User: What surface does this minibinder cover on its target, a carboxymuconolactone decarboxylase-like domain-containing protein from Actinomycetota?

Target: MQSERYQAGAAKFEEVYPRKASEEPEEFERMAMENLFSDYWSREGLSTRDRRLLILGIVAAQGNDAILKLQFSAGIAKGDLNESDLTEIPIFVSQYAGFPLSVVANTAARKVRDGLSD

Starting binder: GDPRARRLIEELIRAPRELLGALDDPEAFPAKLQATSDAFNEAANYLFDNYTKKELKSQDPDSEIHNYFGVGNVALDFMAAARHEYERRRLQ

This is the structural model for those sequences.
Amino acid sequence: MQSERYQAGAAKFEEVYPRKASEEPEEFERMAMENLFSDYWSREGLSTRDRRLLILGIVAAQGNDAILKLQFSAGIAKGDLNESDLTEIPIFVSQYAGFPLSVVANTAARKVRDGLSD
Amino acid sequence: GDPRARRLIEELIRAPRELLGALDDPEAFPAKLQATSDAFNEAANYLFDNYTKKELKSQDPDSEIHNYFGVGNVALDFMAAARHEYERRRLQ
């Protein structure tokens, strides 16, 4: 019973994250589906991988380990990242983020990598 | 099932609602944005510390882990949208 914009956003959301969009969304979930996912994530010109890499760079610079872990995990689950990316992305961002933030990024990637080896 | 997980989901719903309520309140908005980020961080860290690889990968819609990732990922994207709307209102 959700709007067409919601349905389009939900379809994109499910390409980006390993979850189904809510069938009874809160207002914040509706806002994300109808604007962010239905429009910005759905624009041509950048792939899902490209956009995830941009987010990972921004979040690494912010030092947010929880968001890093979720983005790495989503990328692996959806296939736009591979295990090599879990090694290479922290290595690359460390040159621009500096030592303390590079530890945060590498730790987040390591935790996700360790979850894959089971 | 998991009472800690249920509390974390409740916080992931409450904090964004409070953030939306603060869109016109420059005294409250920064703290509410931080509280939303903190709720997201606590939930994500709990999931990675307390659930197996299989559970974290679950696509079962009845799985509490499946629901946590859905809410948590939307919270990140919601925070971006809320910040943009807050800034837009301040220019008016």

Reply: It covers a mostly helical surface, where the target's greasy F13, F28, M31, I67 and L70 lie alongside the charged R19, E26 and K111. All structures and binding effects here are computed, not measured, and may be mistaken.

User: The starting binder is our working design. Its D49, on helix 2, forms a salt bridge with target K111. What does D49→W do?

Reply: Predicted affinity is lower, and the mutant cannot be placed reliably on the target. Tryptophan has no charge to pair with the lysine, which probably explains the loss.

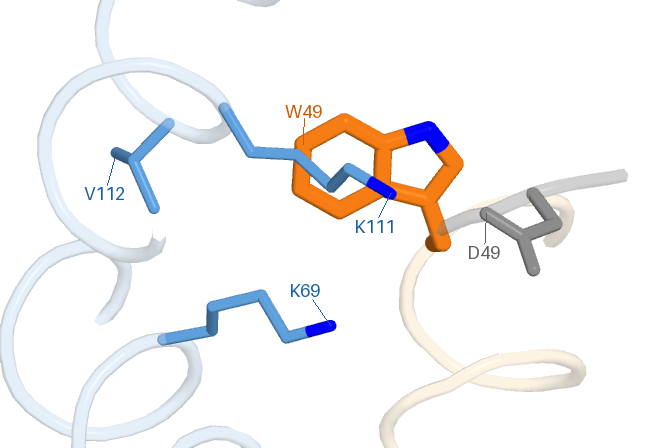
D49→W laid onto the earlier design's pose, with the old side chain gray, the new one orange and target K69, K111 and V112 blue. These views use one predicted model apiece and draw its polar contacts as dashes; the text goes by what most predictions agree on, which may be fewer bonds.

User: F69, on helix 4, rests against target L70. What about F69→D?

Reply: This lowers predicted affinity and leaves the binding pose uncertain. A carboxylate is likely a poor partner for a leucine.

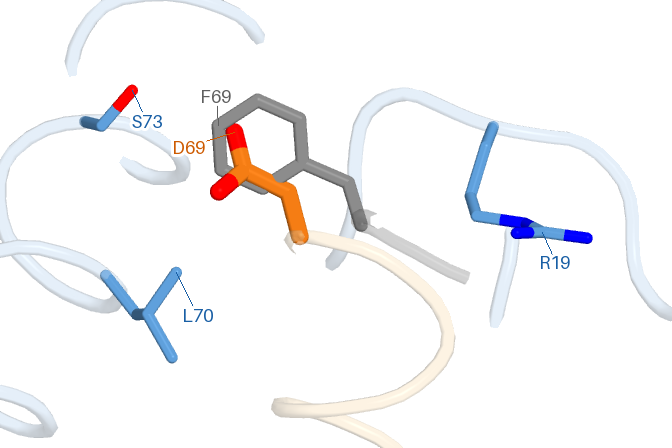
F69→D with target R19, L70 and S73.

User: D77, on helix 4, hydrogen-bonds to target Y17 and touches L36 and F37. And D77→E?

Reply: Predicted affinity is higher, so the swap joins the working design. Glutamate keeps those contacts and also lies against target Y17. Its extra methylene seems to add packing while preserving the hydrogen bond.

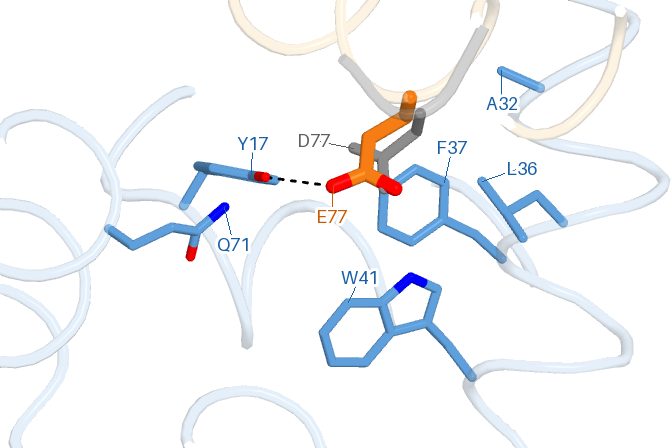
D77→E with target Y17, L36 and F37.

User: K57, on helix 3, only grazes target L116. How does K57→H fare?

Reply: It has higher predicted affinity and is carried forward. Histidine sits against target P18 and S73 and hydrogen-bonds to the serine. That apparently outweighs binder K53 losing its contacts with target L116 and D118.

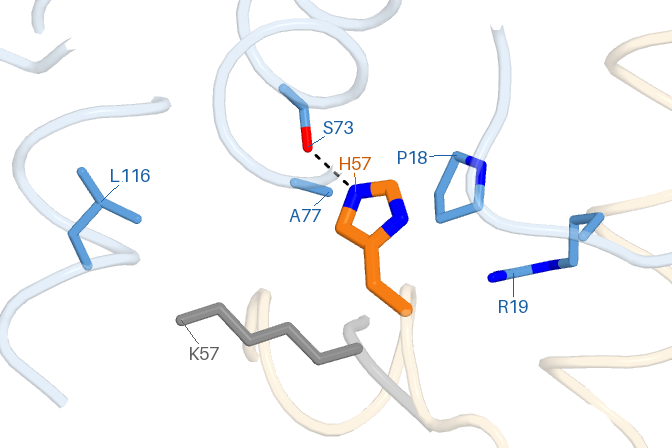
K57→H with target P18, S73 and L116.

User: R17, on helix 1, makes a salt bridge with target E26. What happens with R17→H?

Reply: Predicted affinity is far lower, and no dependable pose emerges. Histidine is shorter and mostly neutral, so it probably cannot maintain the bridge.

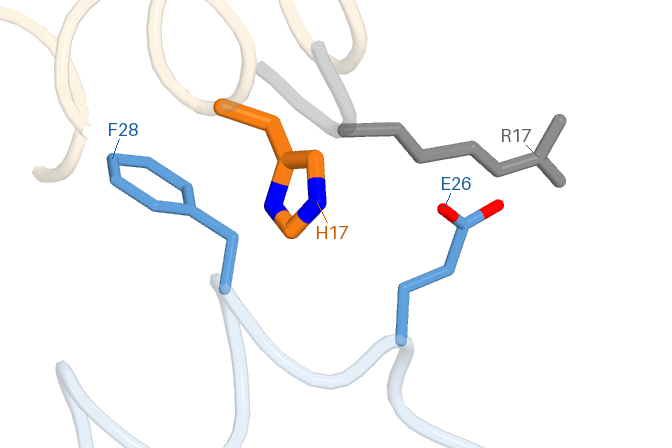
R17→H with target E26 and F28.

User: N73, on helix 4, lies against target F13 and Y17. What about N73→I?

Reply: Predicted affinity is far higher, and the working design takes the swap. Isoleucine keeps both aromatic neighbours and reaches target R19 and L70, suggesting that this largely greasy site prefers a hydrocarbon to an amide. Elsewhere, binder R17 now meets target F28, and binder L23 meets target M31.

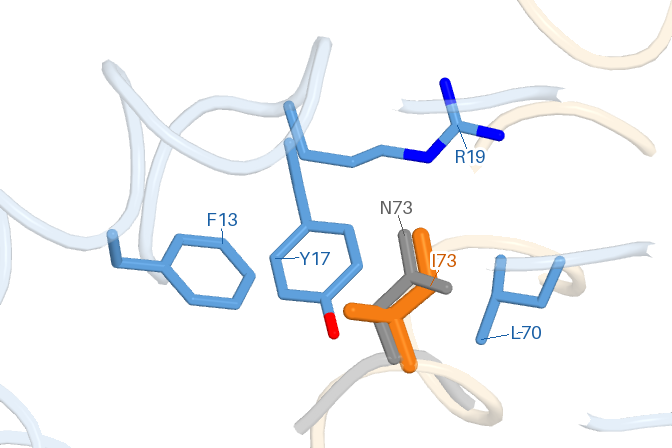
N73→I with target F13, Y17, R19 and L70.

User: I13, on helix 1, now just brushes target E26 and F28. Does I13→L matter?

Reply: Predicted affinity is about the same, so isoleucine stays. Leucine skims the same residues, as might be expected of a similar side chain at the interface's edge.

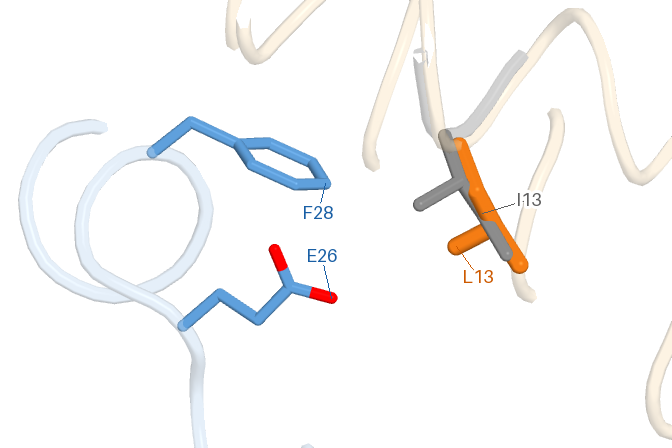
I13→L with target E26 and F28.

User: Q59, in a binder loop, hydrogen-bonds to the backbone of target P18. And Q59→Y?

Reply: The mutant's predicted affinity is lower. Tyrosine finds no lasting contact with the target, so the likely cost is a hydrogen bond given up for nothing.

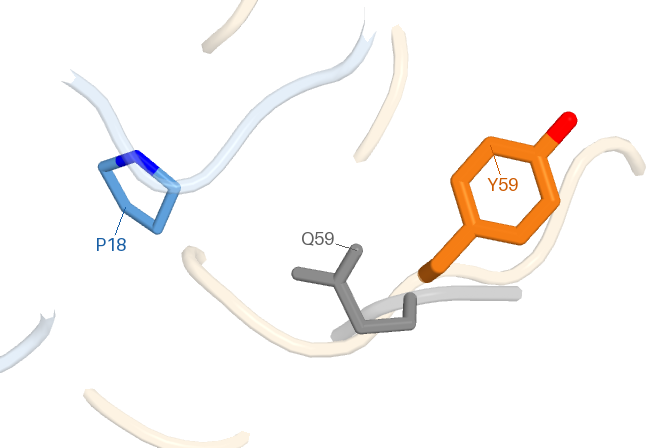
Q59→Y with target P18.

User: V74, on helix 4, touches target F13, F28 and E29. What does V74→K do?

Reply: It lowers predicted affinity. Lysine forms a salt bridge with target E29 and a hydrogen bond to S22, but leaves both phenylalanines. The polar gains apparently do not repay the lost hydrophobic packing.

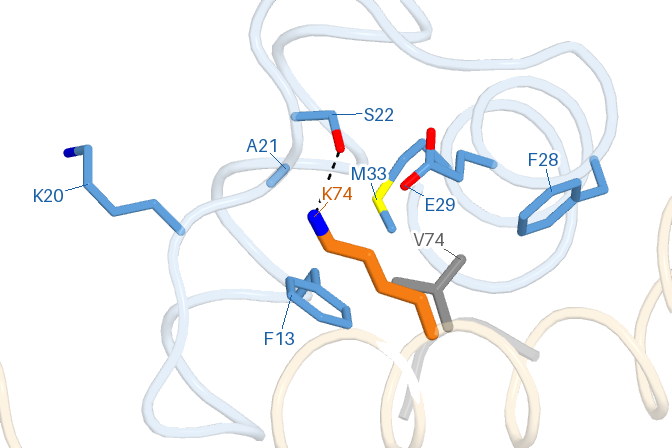
V74→K with target F13, S22, F28 and E29.

User: A80, also on helix 4, scarcely reaches target L36. What about A80→G?

Reply: Predicted affinity comes out lower. Glycine has no stable target contact, but so small a loss explains little. Its flexibility may destabilize the helix.

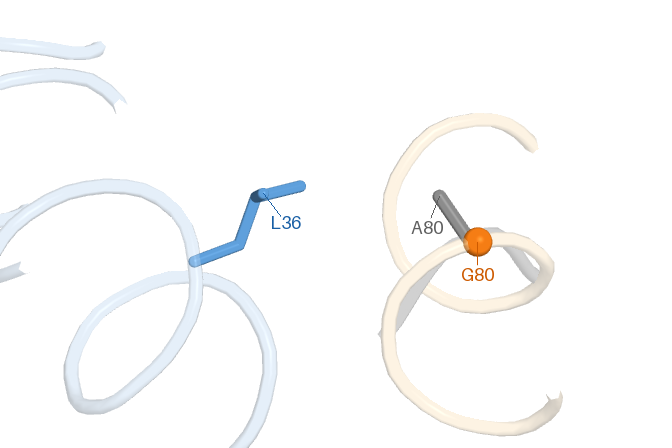
A80→G with target L36.

User: P16, on helix 1, sits against target F28. How does P16→K compare?

Reply: Its predicted affinity is much lower. Lysine pairs with target E26, while binder R17 loses both that partner and F28. The new charge may compete with the arginine, on top of removing proline's fit against the ring.

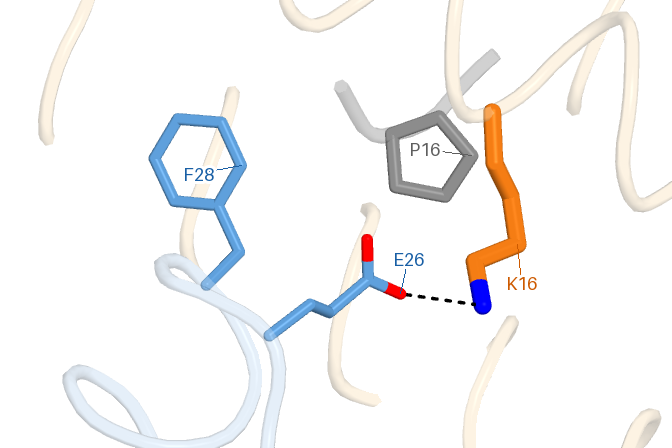
P16→K with target E26 and F28.

User: Binder I73 contacts target F13, Y17, R19 and L70. What follows from I73→S?

Reply: Far lower predicted affinity. Of those partners, serine retains only target Y17. Like the original asparagine, it is probably too polar for the site, and it fills less space.

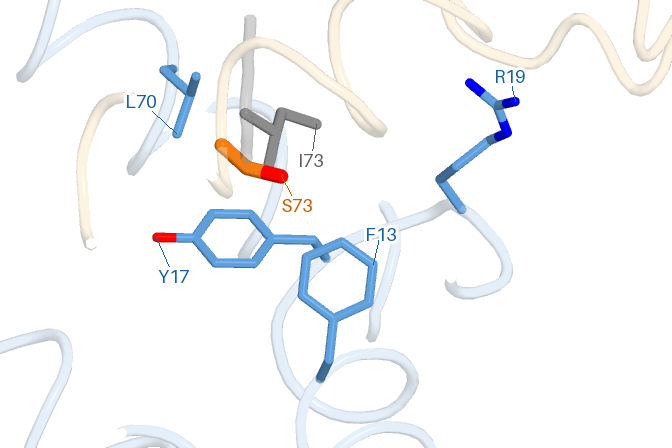
I73→S with target F13, Y17, R19 and L70.

User: Binder R17 bridges to target E26 and leans on F28. What about R17→Y?

Reply: Predicted affinity is lower by a wide margin. Tyrosine touches both residues and hydrogen-bonds to E26, but a neutral ring seems a poor substitute for a flexible, charged chain.

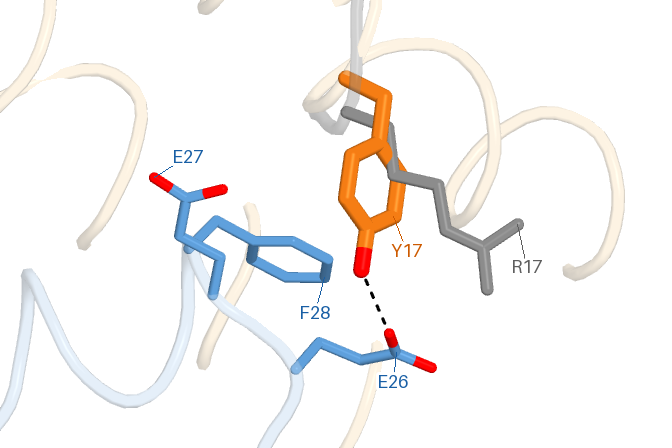
R17→Y with target E26, E27 and F28.

User: A81, on helix 4, meets target M31. And A81→W?

Reply: Predicted affinity is essentially unchanged, and alanine stays. Tryptophan keeps target M31 and adds N35, but binder R17, L23 and H66 lose contacts, perhaps cancelling the gain.

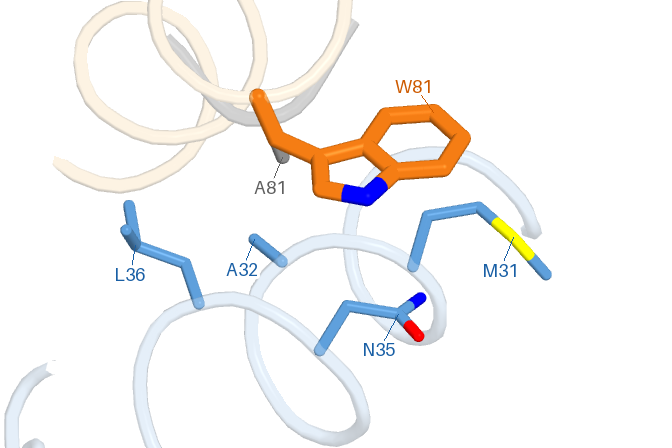
A81→W with target M31 and N35.

User: Back at binder R17, with its hold on target E26 and F28, what does R17→M give?

Reply: Lower predicted affinity. Methionine still lies against F28 but cannot form the salt bridge. Every replacement here lacks arginine's full positive charge, and methionine may suffer less than the rings because it is similarly slender and flexible.

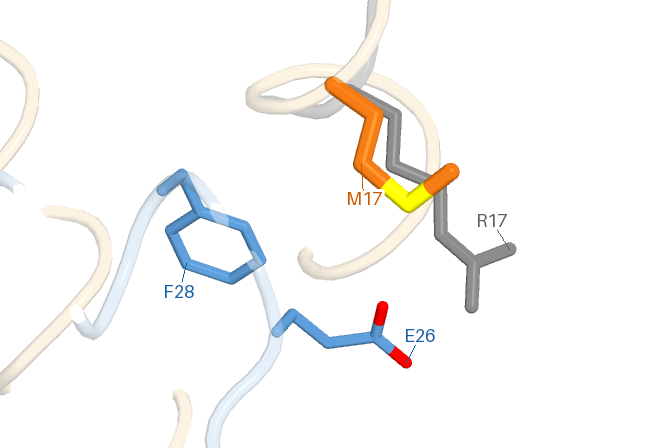
R17→M with target E26 and F28.

User: How about P16→F, where the binder's proline rests on target F28?

Reply: Predicted affinity is far lower. Phenylalanine still touches F28, but binder R17 loses that ring, and binder L23 and F78 lose target M31. Taken with the lysine mutant, this suggests that proline's compact, rigid shape lets its neighbours settle into place.

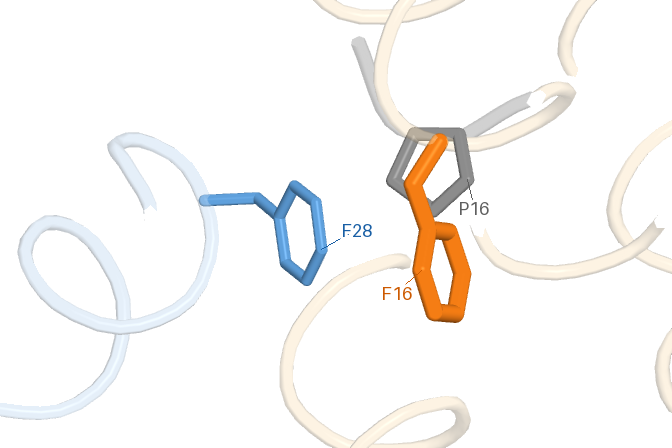
P16→F with target F28.

User: L76, on helix 4, nestles against target I67 and L70. What about L76→V?

Reply: This mutant has lower predicted affinity. Valine keeps I67 but appears too short to reach L70.

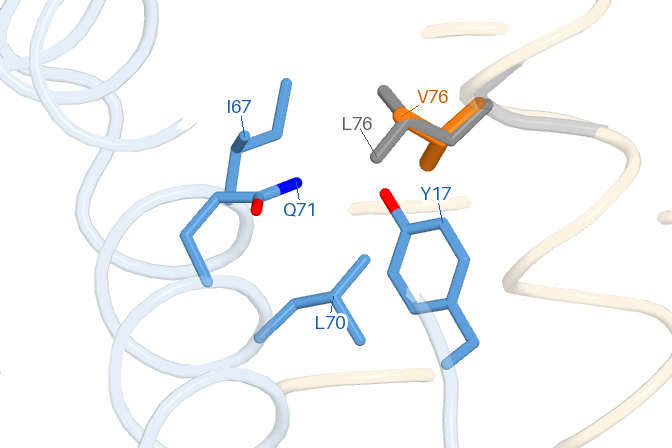
L76→V with target I67 and L70.

User: H66, on helix 4, lies against target R19 and hydrogen-bonds to it. What does H66→G do?

Reply: Predicted affinity is higher, and the swap is kept. Glycine hydrogen-bonds to target R19 through its backbone, and binder N67 and the backbone of binder S58 now bond to that arginine too. Removing the side chain may let it settle closer, outweighing contacts lost elsewhere, such as binder F69 with target L70.

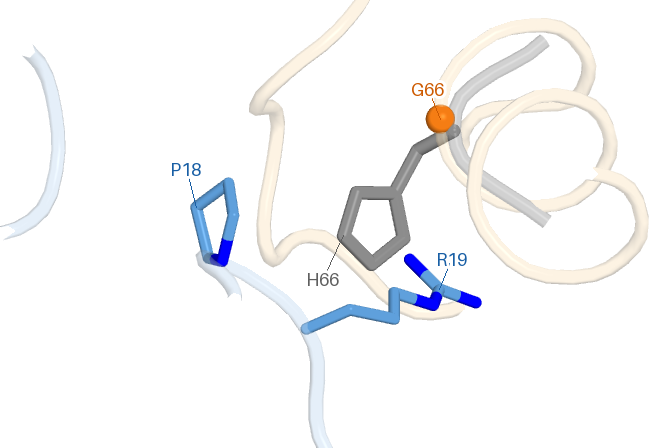
H66→G with target P18 and R19.

User: K53, on helix 3, touches target L116. And K53→L?

Reply: The result is higher predicted affinity, so leucine enters the working design. It rests against target G115 instead. A nonpolar side chain may suit the helix surface that glycine leaves open, though the contacts alone do not explain the gain.

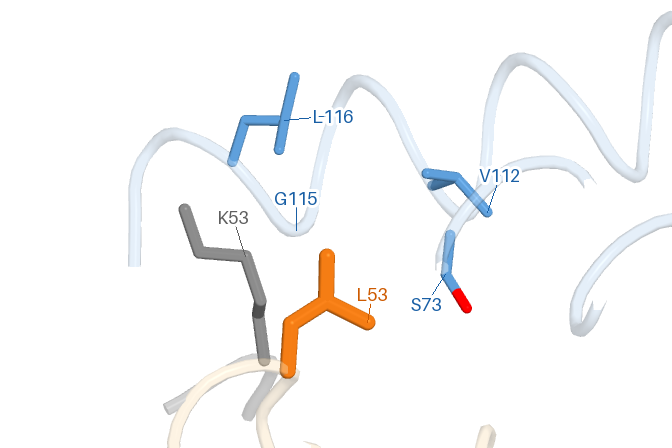
K53→L with target V112, G115 and L116.

User: Which design ranks best overall?

Reply: The one carrying K53→L/K57→H/H66→G/N73→I/D77→E, whose predicted affinity is far higher than the starting binder's.

Its sequence: GDPRARRLIEELIRAPRELLGALDDPEAFPAKLQATSDAFNEAANYLFDNYTLKELHSQDPDSEIGNYFGVGIVALEFMAAARHEYERRRLQ

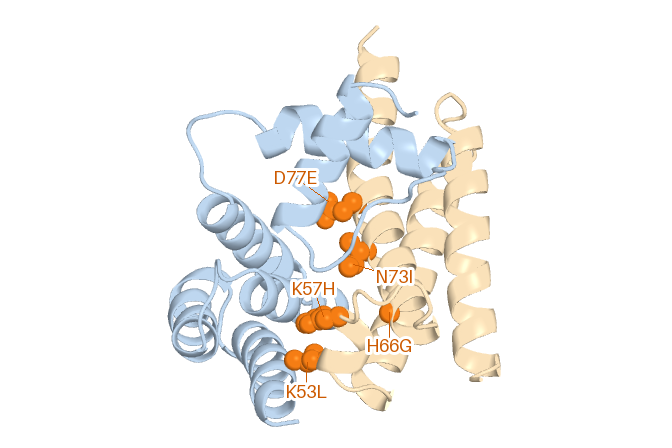
The whole final complex, with the target pale blue, the binder pale orange and side chains that differ from the start as orange spheres.

User: What does this target want from a binder?

Reply: The predictions favor a hydrophobic face on binder helix 4: isoleucine at 73 against target F13, Y17 and L70, valine at 74 against F13, and leucine at 76 spanning I67 and L70. Beside them, glutamate at binder 77 both hydrogen-bonds to target Y17 and packs against it.

Around that centre, they favor proline at binder 16 against target F28, arginine at 17 for target E26, and aspartate at 49 for target K111. Leucine at 53 covers target G115, histidine at 57 and glutamine at 59 supply hydrogen bonds, and glycine at 66 appears to make room for target R19.

They argue against replacing binder R17, putting larger side chains at 16, small polar ones at 73, aspartate at 69 or lysine at 74, and trading the polar contacts at 49 or 59 for aromatic bulk. Shortening 76 or placing glycine at 80 also lowers predicted affinity, while leucine at 13 and tryptophan at 81 make little difference.